Biochemist: The target is a Cys-tRNA(Pro)/Cys-tRNA(Cys) deacylase from Paenibacillus, or possibly one domain of it.

Target sequence: MDMNALTKLLTEKKADFEILNHDKPIYTLSDASLYFDVAYAVPNLILNTDKGFYSLLISGSRGRADLDSLKEILHCSSVTLANKKQVMDQTGYKPGELPLIGLSIPYVFDRLLLQHPFVYGGLGNPLSTLKINPYDLKKLIQPIAEI

Starting minibinder: MEYPVGISDFDYEDIYELEDLAEEEGIGEVDIVDYMDRRGRSRLAFRLETEEDFEKAKRIVEEYRRRKRQ

Here is the predicted structure of the unmutated complex.
């Protein structure tokens, strides 16, 4: 989904959002810290499991994902971080360039995101950031599980 | 079983950088696997396709770990 299509969708759904443009690319949380508090960031981690691939939208305030909890929640026996080739093959994006919305794989949503009035995440373009109400984000991605 | 190269001590962004370093050394796709440690916790490792790539990955990871401590 390109940025124009995403903006149209967000507007049609009456989501509370803003597109932020910046002069330096954001690929990492360190890059993001130049522009916003990374506690409000939404890393998108692509998980490789024996049940398939998942997009985990995790709170920047959580720190490390707990692999054992993920196995329990997803009912799987193996969970790894998808490698860079797997991320590209499954999503069409590089790690660090993943959009929050519009991936064709199932979503897992971190409930800690809901503690903030807004969260910041990718649009598939490293020079732009999506600022969005996390309740609107959750509604749009329709997660199959929550952590 | 050959020992995998452990990467559980790295943040996810560091793991992607390690993949880049592996590619620069001529290693192909690195496979990321999980295993259970002695306390029953899930951990991550690189598993390589060849013994040559395994030895390269060990060196790359050890050097990266050393640099992070400085």
């Amino acid at each position: 989904m390109d940025m124009n299509a995403l903006t149209k969708l967000l507007t049609e759904k009456k989501a509370d959002f803003e597109i932020l443009n910046h002069d330096k690319p954001i690929y990492t949380l360190s890059d993001a810290s130049l522009y916003f508090d990374v506690a409000y960031a939404v890393p998108n981690l692509i998980l490789n499991t024996d049940k398939g691939f998942y997009s985990l939208l995790i709170s920047g305030s959580r720190g490390r994902a707990d692999l054992d909890s993920l196995k329990e929640i997803l009912h799987c026996s193996s969970v790894t971080l998808a490698n860079k080739k797997q991320v590209m093959d499954q999503t069409g994006y590089k790690p660090g360039e993943l959009p929050l919305i519009g991936l064709s794989i199932p979503y897992v949503f971190d409930r800690l995101l809901l503690q903030h009035p807004f969260v910041y995440g990718g649009l598939g373009n490293p020079l732009s950031t999506l600022k969005i109400n996390p309740y609107d984000l959750k509604k749009l991605i329709q997660p199959i599980a929550e952590i | 079983m050959e020992y995998p190269v452990g990467i559980s001590d790295f943040d996810y962004e560091d793991i992607y950088e390690l993949e880049d370093l592996a590619e620069e050394e001529g290693i192909g796709e690195v496979d990321i696997v999980d295993y259970m440690d002695r306390r029953g916790r899930s951990r991550l490792a690189f598993r390589l396709e060849t013994e040559e790539d395994f030895e390269k990955a060990k060196r790359i990871v050890e050097e990266y770990r050393r640099r992070k401590r400085q």

Where is the site?

Structural biologist: It centres on the target's V79–L81 strand, flanked by L29, L45, R64, L67, K71 and N83–K85. All structures and binding effects here are predicted, not measured.

Biochemist: The first binder mutant has S to M at position 8, I to E at 15, E to D at 19 and D to Y at 34. What do the originals touch?

Structural biologist: On the target, respectively, R64, L81, N83/K84, and K71 plus S78–T80. The mutant is expected to reduce affinity sharply. No reliable pose emerges; burying charge beside L81 and losing the K71 salt bridge may both hurt.

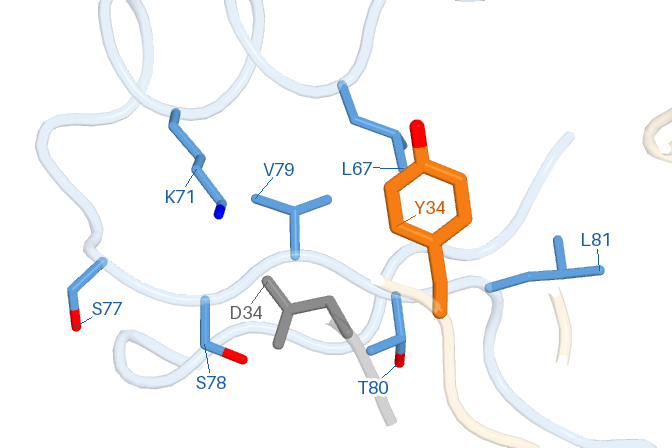
D to Y at 34, overlaid on the earlier pose near target K71 and S78–T80 (old side chain gray, new orange, target blue). Only one of the repeated predictions is pictured each time, with dashes for its possible hydrogen bonds; the text follows the consensus of the predictions, so the two can differ.

Biochemist: What about S to Q at 8, Y to L at 12, D to H at 31 and S to K at 42?

Structural biologist: S8 bonds to target R64, Y12 covers L45/L81, D31 grazes N83, and S42 hydrogen-bonds to D68/K71. A large affinity reduction is expected. Binder L12 hardly reaches its partners, and K42 probably repels target K71.

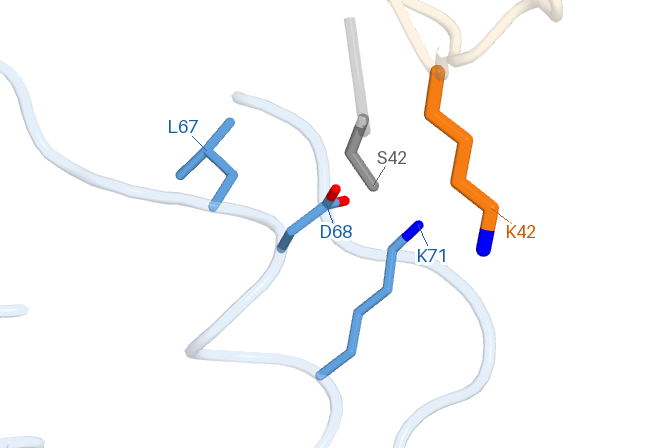
S to K at 42, with target L67, D68 and K71.

Biochemist: And V to P at 30 with L to Q at 44?

Structural biologist: V30's backbone bonds to target N83; L44 lies against L67/T80. This pair is expected to enhance affinity and becomes the running best. Those contacts persist, and Q44 adds a hydrogen bond to target L81's backbone. Proline may also stiffen the loop.

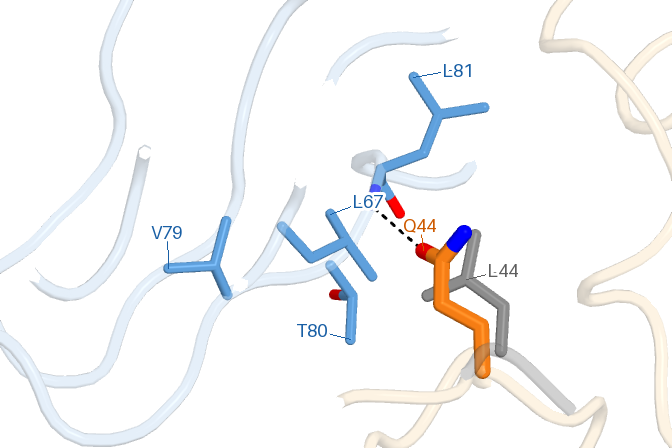
L to Q at 44, with target L67, T80 and L81.

Biochemist: Next, S to Q at 8, Y to S at 12, D to W at 20 and P to T at 30?

Structural biologist: Their respective target partners are R64 (faintly), P43/L45/L81, K84 and N83. Affinity is expected to fall steeply, with no dependable pose. Serine offers little hydrophobic surface, and tryptophan cannot form D20's salt bridge.

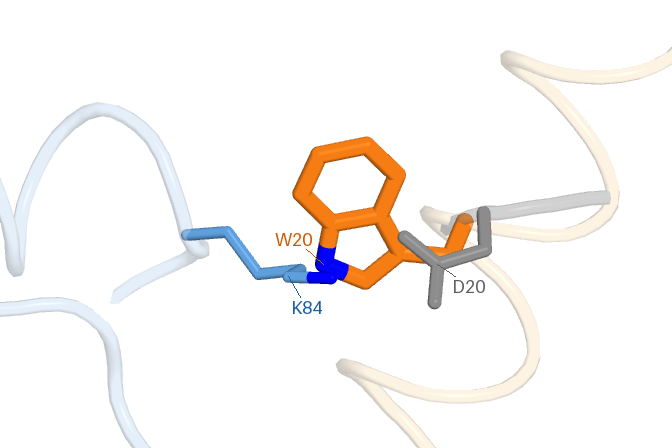
D to W at 20, overlaid on the earlier pose beside target K84.

Biochemist: Y to W at both 12 and 16, V to Q at 33 and Q to R at 44?

Structural biologist: The tyrosines flank target L81, V33 brushes T80, and Q44 bonds to L81. These mutations are expected to reduce affinity greatly. Placement becomes uncertain, perhaps because the larger side chains crowd the interface.

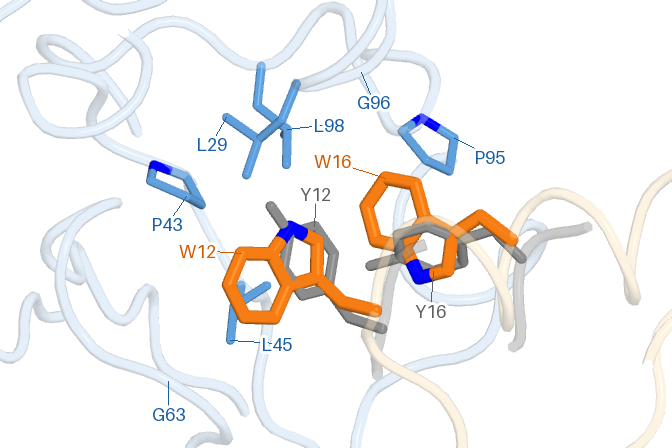
Y to W at 12 and 16, with target P43, L45 and P95.

Biochemist: Y to P at 12 with Q to L at 44?

Structural biologist: Y12 covers target P43/L45/L81, while Q44 meets L67/T80/L81. Expect a large reduction in affinity. P12 retains only target L81, and leucine cannot make glutamine's hydrogen bond. Either loss could matter.

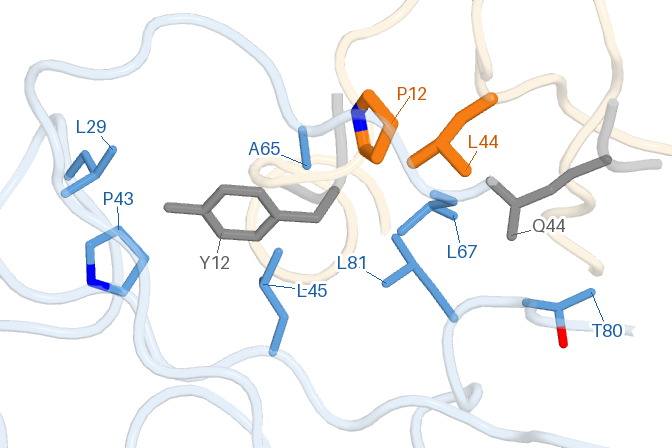
Y to P at 12 and Q to L at 44, with target L45, L67 and L81.

Biochemist: E to D at 13 and D to E at 20?

Structural biologist: E13 contacts target T28/L29, and D20 pairs with K84. The swaps are expected to reduce affinity. The hydrogen bond and salt bridge survive, but D13 stops packing against target L29 and binder Y16 leaves K84, suggesting that length matters alongside charge.

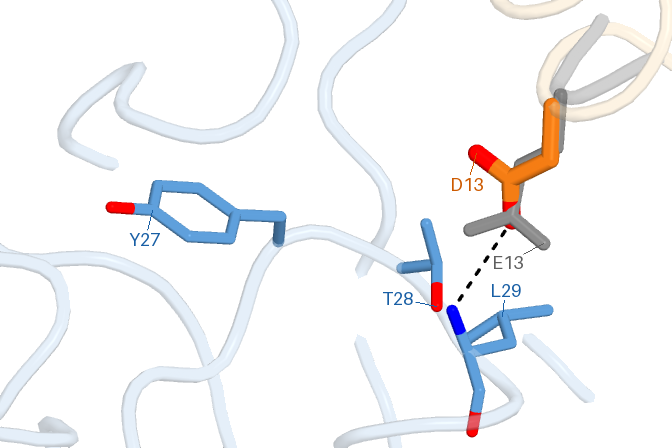
E to D at 13, with target T28 and L29.

Biochemist: Y to E at 12, D to E at 20, E to D at 29 and R to G at 41?

Structural biologist: In order, they meet target P43/L45/L81, K84, K85 and, marginally, D68. A steep affinity drop is expected, and the pose is unresolved. Glutamate probably suits the hydrophobic patch poorly.

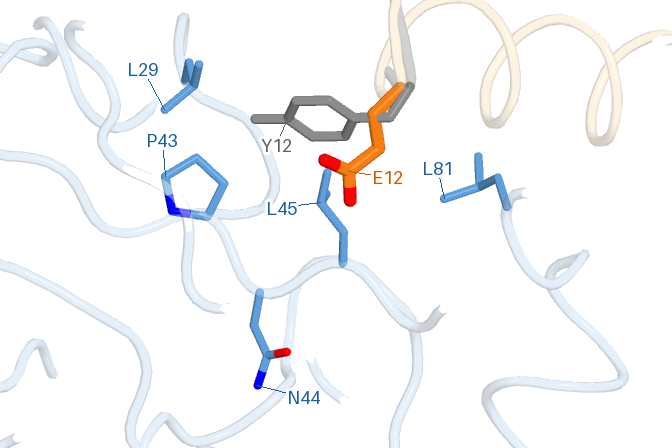
Y to E at 12, overlaid on the earlier pose near target P43, L45 and L81.

Biochemist: E to R at 29 and P to E at 30?

Structural biologist: Binder E29 bonds to target K85's backbone, and P30 to N83. Together they are expected to reduce affinity severely. No convincing complex forms; arginine may repel the nearby lysines, or the loop may loosen.

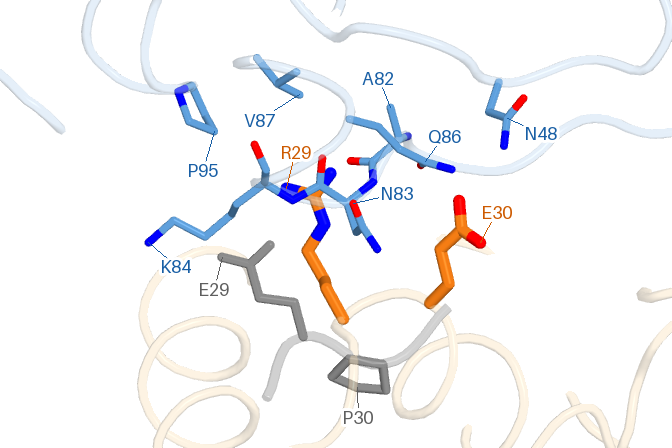
E to R at 29 and P to E at 30, overlaid on the earlier pose near target N83 and K84.

Biochemist: E to M at 13, I to L at 15, E to K at 19 and I to M at 32?

Structural biologist: These touch target T28/L29, L81, N83/K84 and T80/L81/N83, respectively. Affinity is expected to decline greatly, without a trustworthy pose. Methionine lacks E13's carboxylate for hydrogen bonding, and K19 could repel target K84.

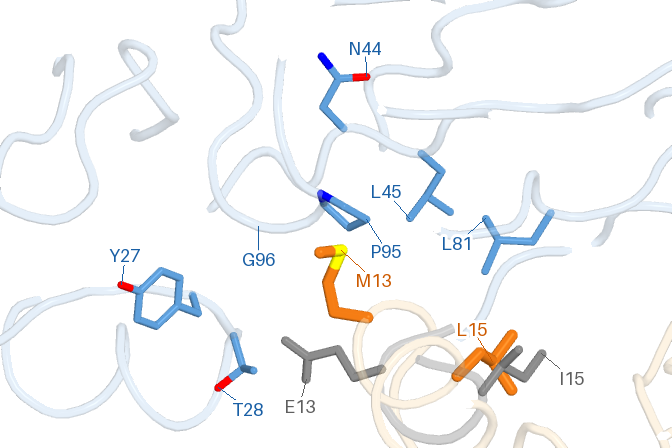
E to M at 13 and I to L at 15, with target T28 and L81.

Biochemist: G to D at 6, Y to P at 12, E to N at 29 and Y to F at 35?

Structural biologist: Y12 covers target P43/L45/L81 and E29 holds K85; the others have no stable partner. This set is expected to enhance affinity, making it the running best. P12 contacts target L45/L81, and N29 still touches K85 without the hydrogen bond. Contacts don't explain the gain, though proline's earlier setback may have owed more to losing Q44.

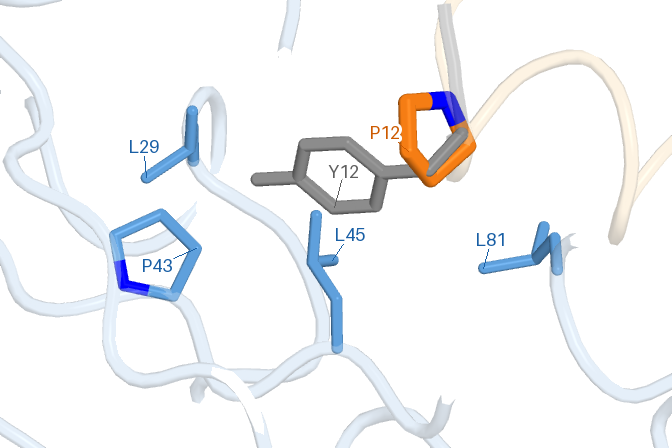
Y to P at 12, with target P43, L45 and L81.

Biochemist: M to G at 1, D to E at 9, G to I at 28 and D to P at 34?

Structural biologist: D9's backbone bonds to target R64, and D34 engages K71/S78/T80; the other two lack steady contacts. Enhanced affinity is expected, so this becomes the running best. E9 keeps its bond. P34 gives up the salt bridge but rests against target S78/T80, while binder Y16 gains a hydrogen bond to target A82's backbone. Better seating may compensate, though no mutation is isolated.

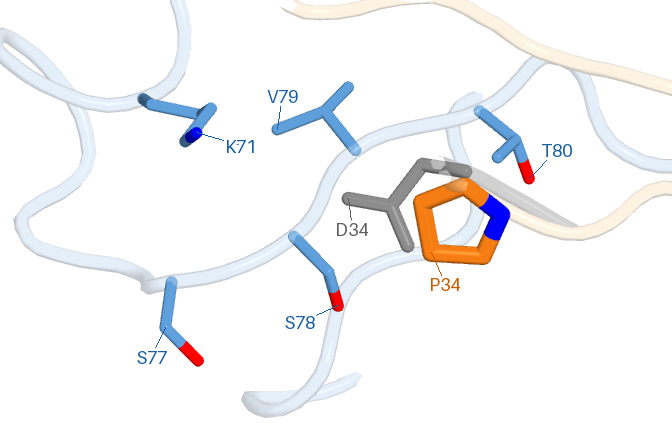
D to P at 34, with target K71, S78 and T80.

Biochemist: I to V at 32 and V to A at 33?

Structural biologist: I32 spans target T80/L81/N83; V33 skims T80. Trimming them is expected to reduce affinity greatly. V32 reaches only target T80, and binder Y16 loses A82 and N83, suggesting that isoleucine's extra carbon supports the surrounding fit.

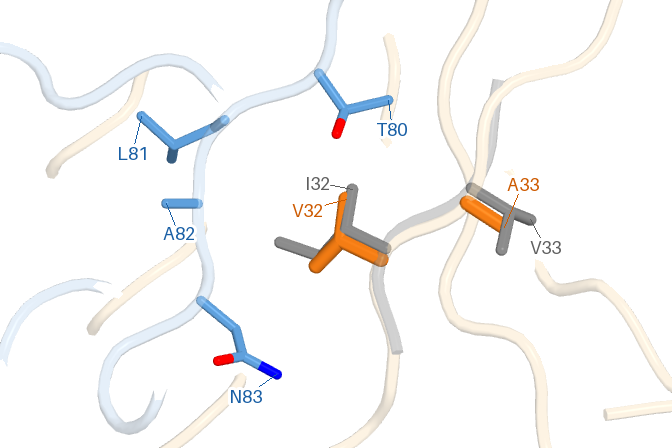
I to V at 32 and V to A at 33, with target T80–N83.

Biochemist: F to Q at 10, E to S at 19, P to W at 30 and I to H at 32?

Structural biologist: Their target partners are R64 (lightly), K84, N83 and T80/L81/N83. The expected affinity reduction is large. H32 bonds to target L81's backbone and salt bridges appear elsewhere, but S19 and W30 lose their hydrogen bonds. The new polar contacts apparently cannot replace the original fit.

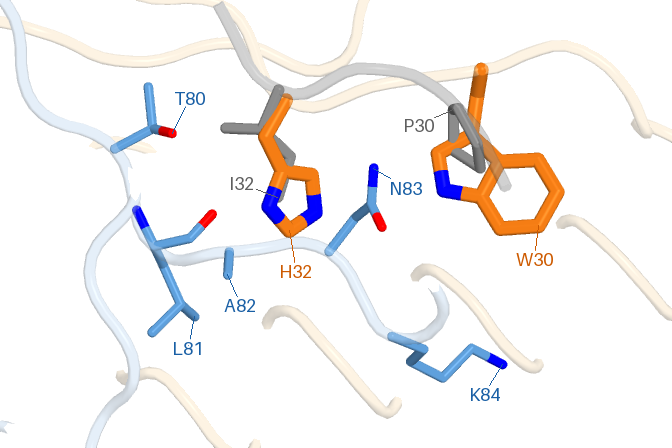
I to H at 32 and P to W at 30, with target T80–K84.

Biochemist: E to N at 9, F to Y at 10, D to E at 11 and P to S at 12?

Structural biologist: The first three border target R64, D11 through a salt bridge; P12 covers L45/L81. This mutant is expected to reduce affinity. E11 trades the bridge for a hydrogen bond to target R64's backbone, S12 scarcely touches the leucines, and binder Y16 loses L81–N83. Thinner hydrophobic packing may contribute.

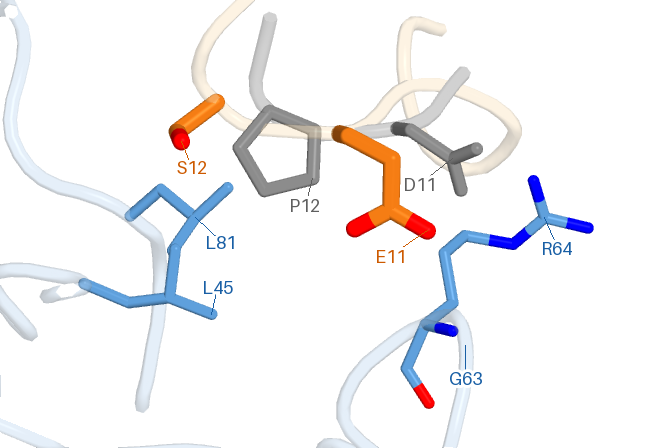
D to E at 11 and P to S at 12, with target L45, R64 and L81.

Biochemist: F to L at 10, I to L at 15, Y to H at 16 and I to V at 32?

Structural biologist: F10 grazes target R64; the others surround L81, with Y16 also bonding to A82. Affinity is expected to drop sharply. No pose is credible, possibly because the cluster around target L81 is reshaped.

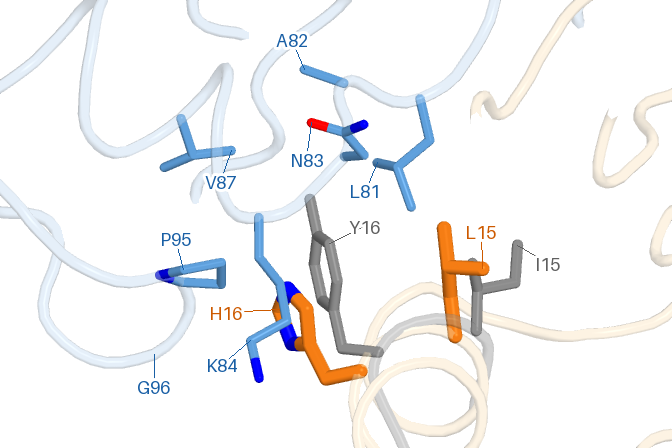
Y to H at 16 and I to L at 15, overlaid on the earlier pose near target L81, A82 and P95.

Biochemist: Y to I at 16, D to E at 20, I to T at 32 and S to L at 42?

Structural biologist: They engage target L81–K84/P95, K84, T80/L81/N83 and L67/D68/K71, respectively. These too are expected to reduce affinity greatly, leaving placement uncertain. Removing the hydroxyls at 16 and 42 probably costs hydrogen bonds.

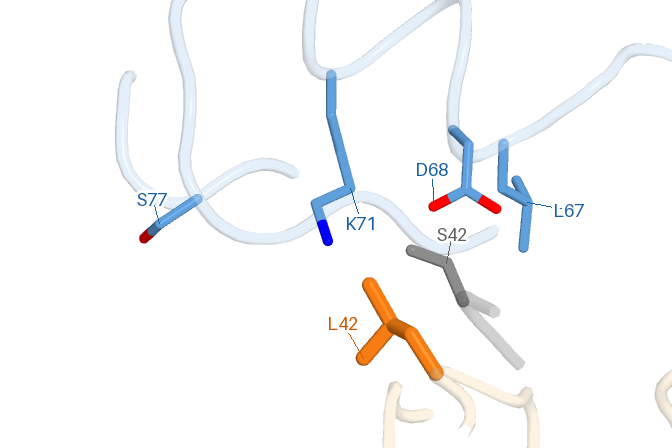
S to L at 42, overlaid on the earlier pose near target L67, D68 and K71.

Biochemist: Which design is best overall?

Structural biologist: The one that introduces P34, retaining both earlier gains. It has a confidently modelled interface and is expected to enhance affinity greatly over the start: GEYPVDISEFDPEDIYELEDLAEEEGIINPDIVPFMDRRGRSRQAFRLETEEDFEKAKRIVEEYRRRKRQ

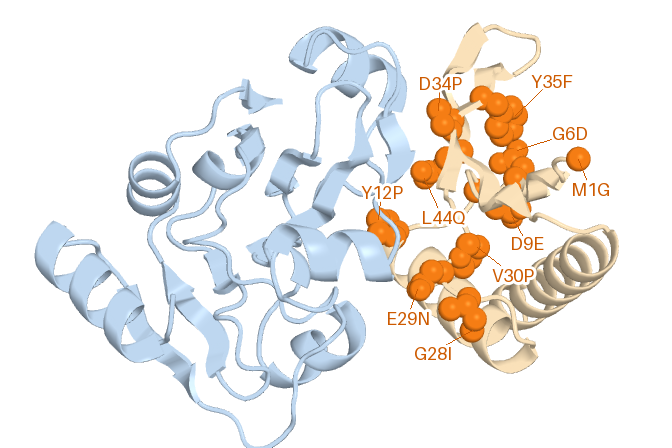
The final complex, target pale blue and binder pale orange, with side chains differing from the start as orange spheres.

Biochemist: What does this target want from a binder?

Structural biologist: The predictions favor hydrophobic cover for target L81 from binder P12, I15, Y16 and I32, with Y16 and Q44 hydrogen-bonding to the target backbone. Around that core they favor acidic D11 by target R64, E19 and D20 by K84, and E13 reaching L29. Small, polar S42 suits target D68/K71, and prolines fit at 30 and 34. They argue against positive charges near the target's lysines, polar residues at 12 or 15, and shrinking I32, although these preferences come from combined mutations.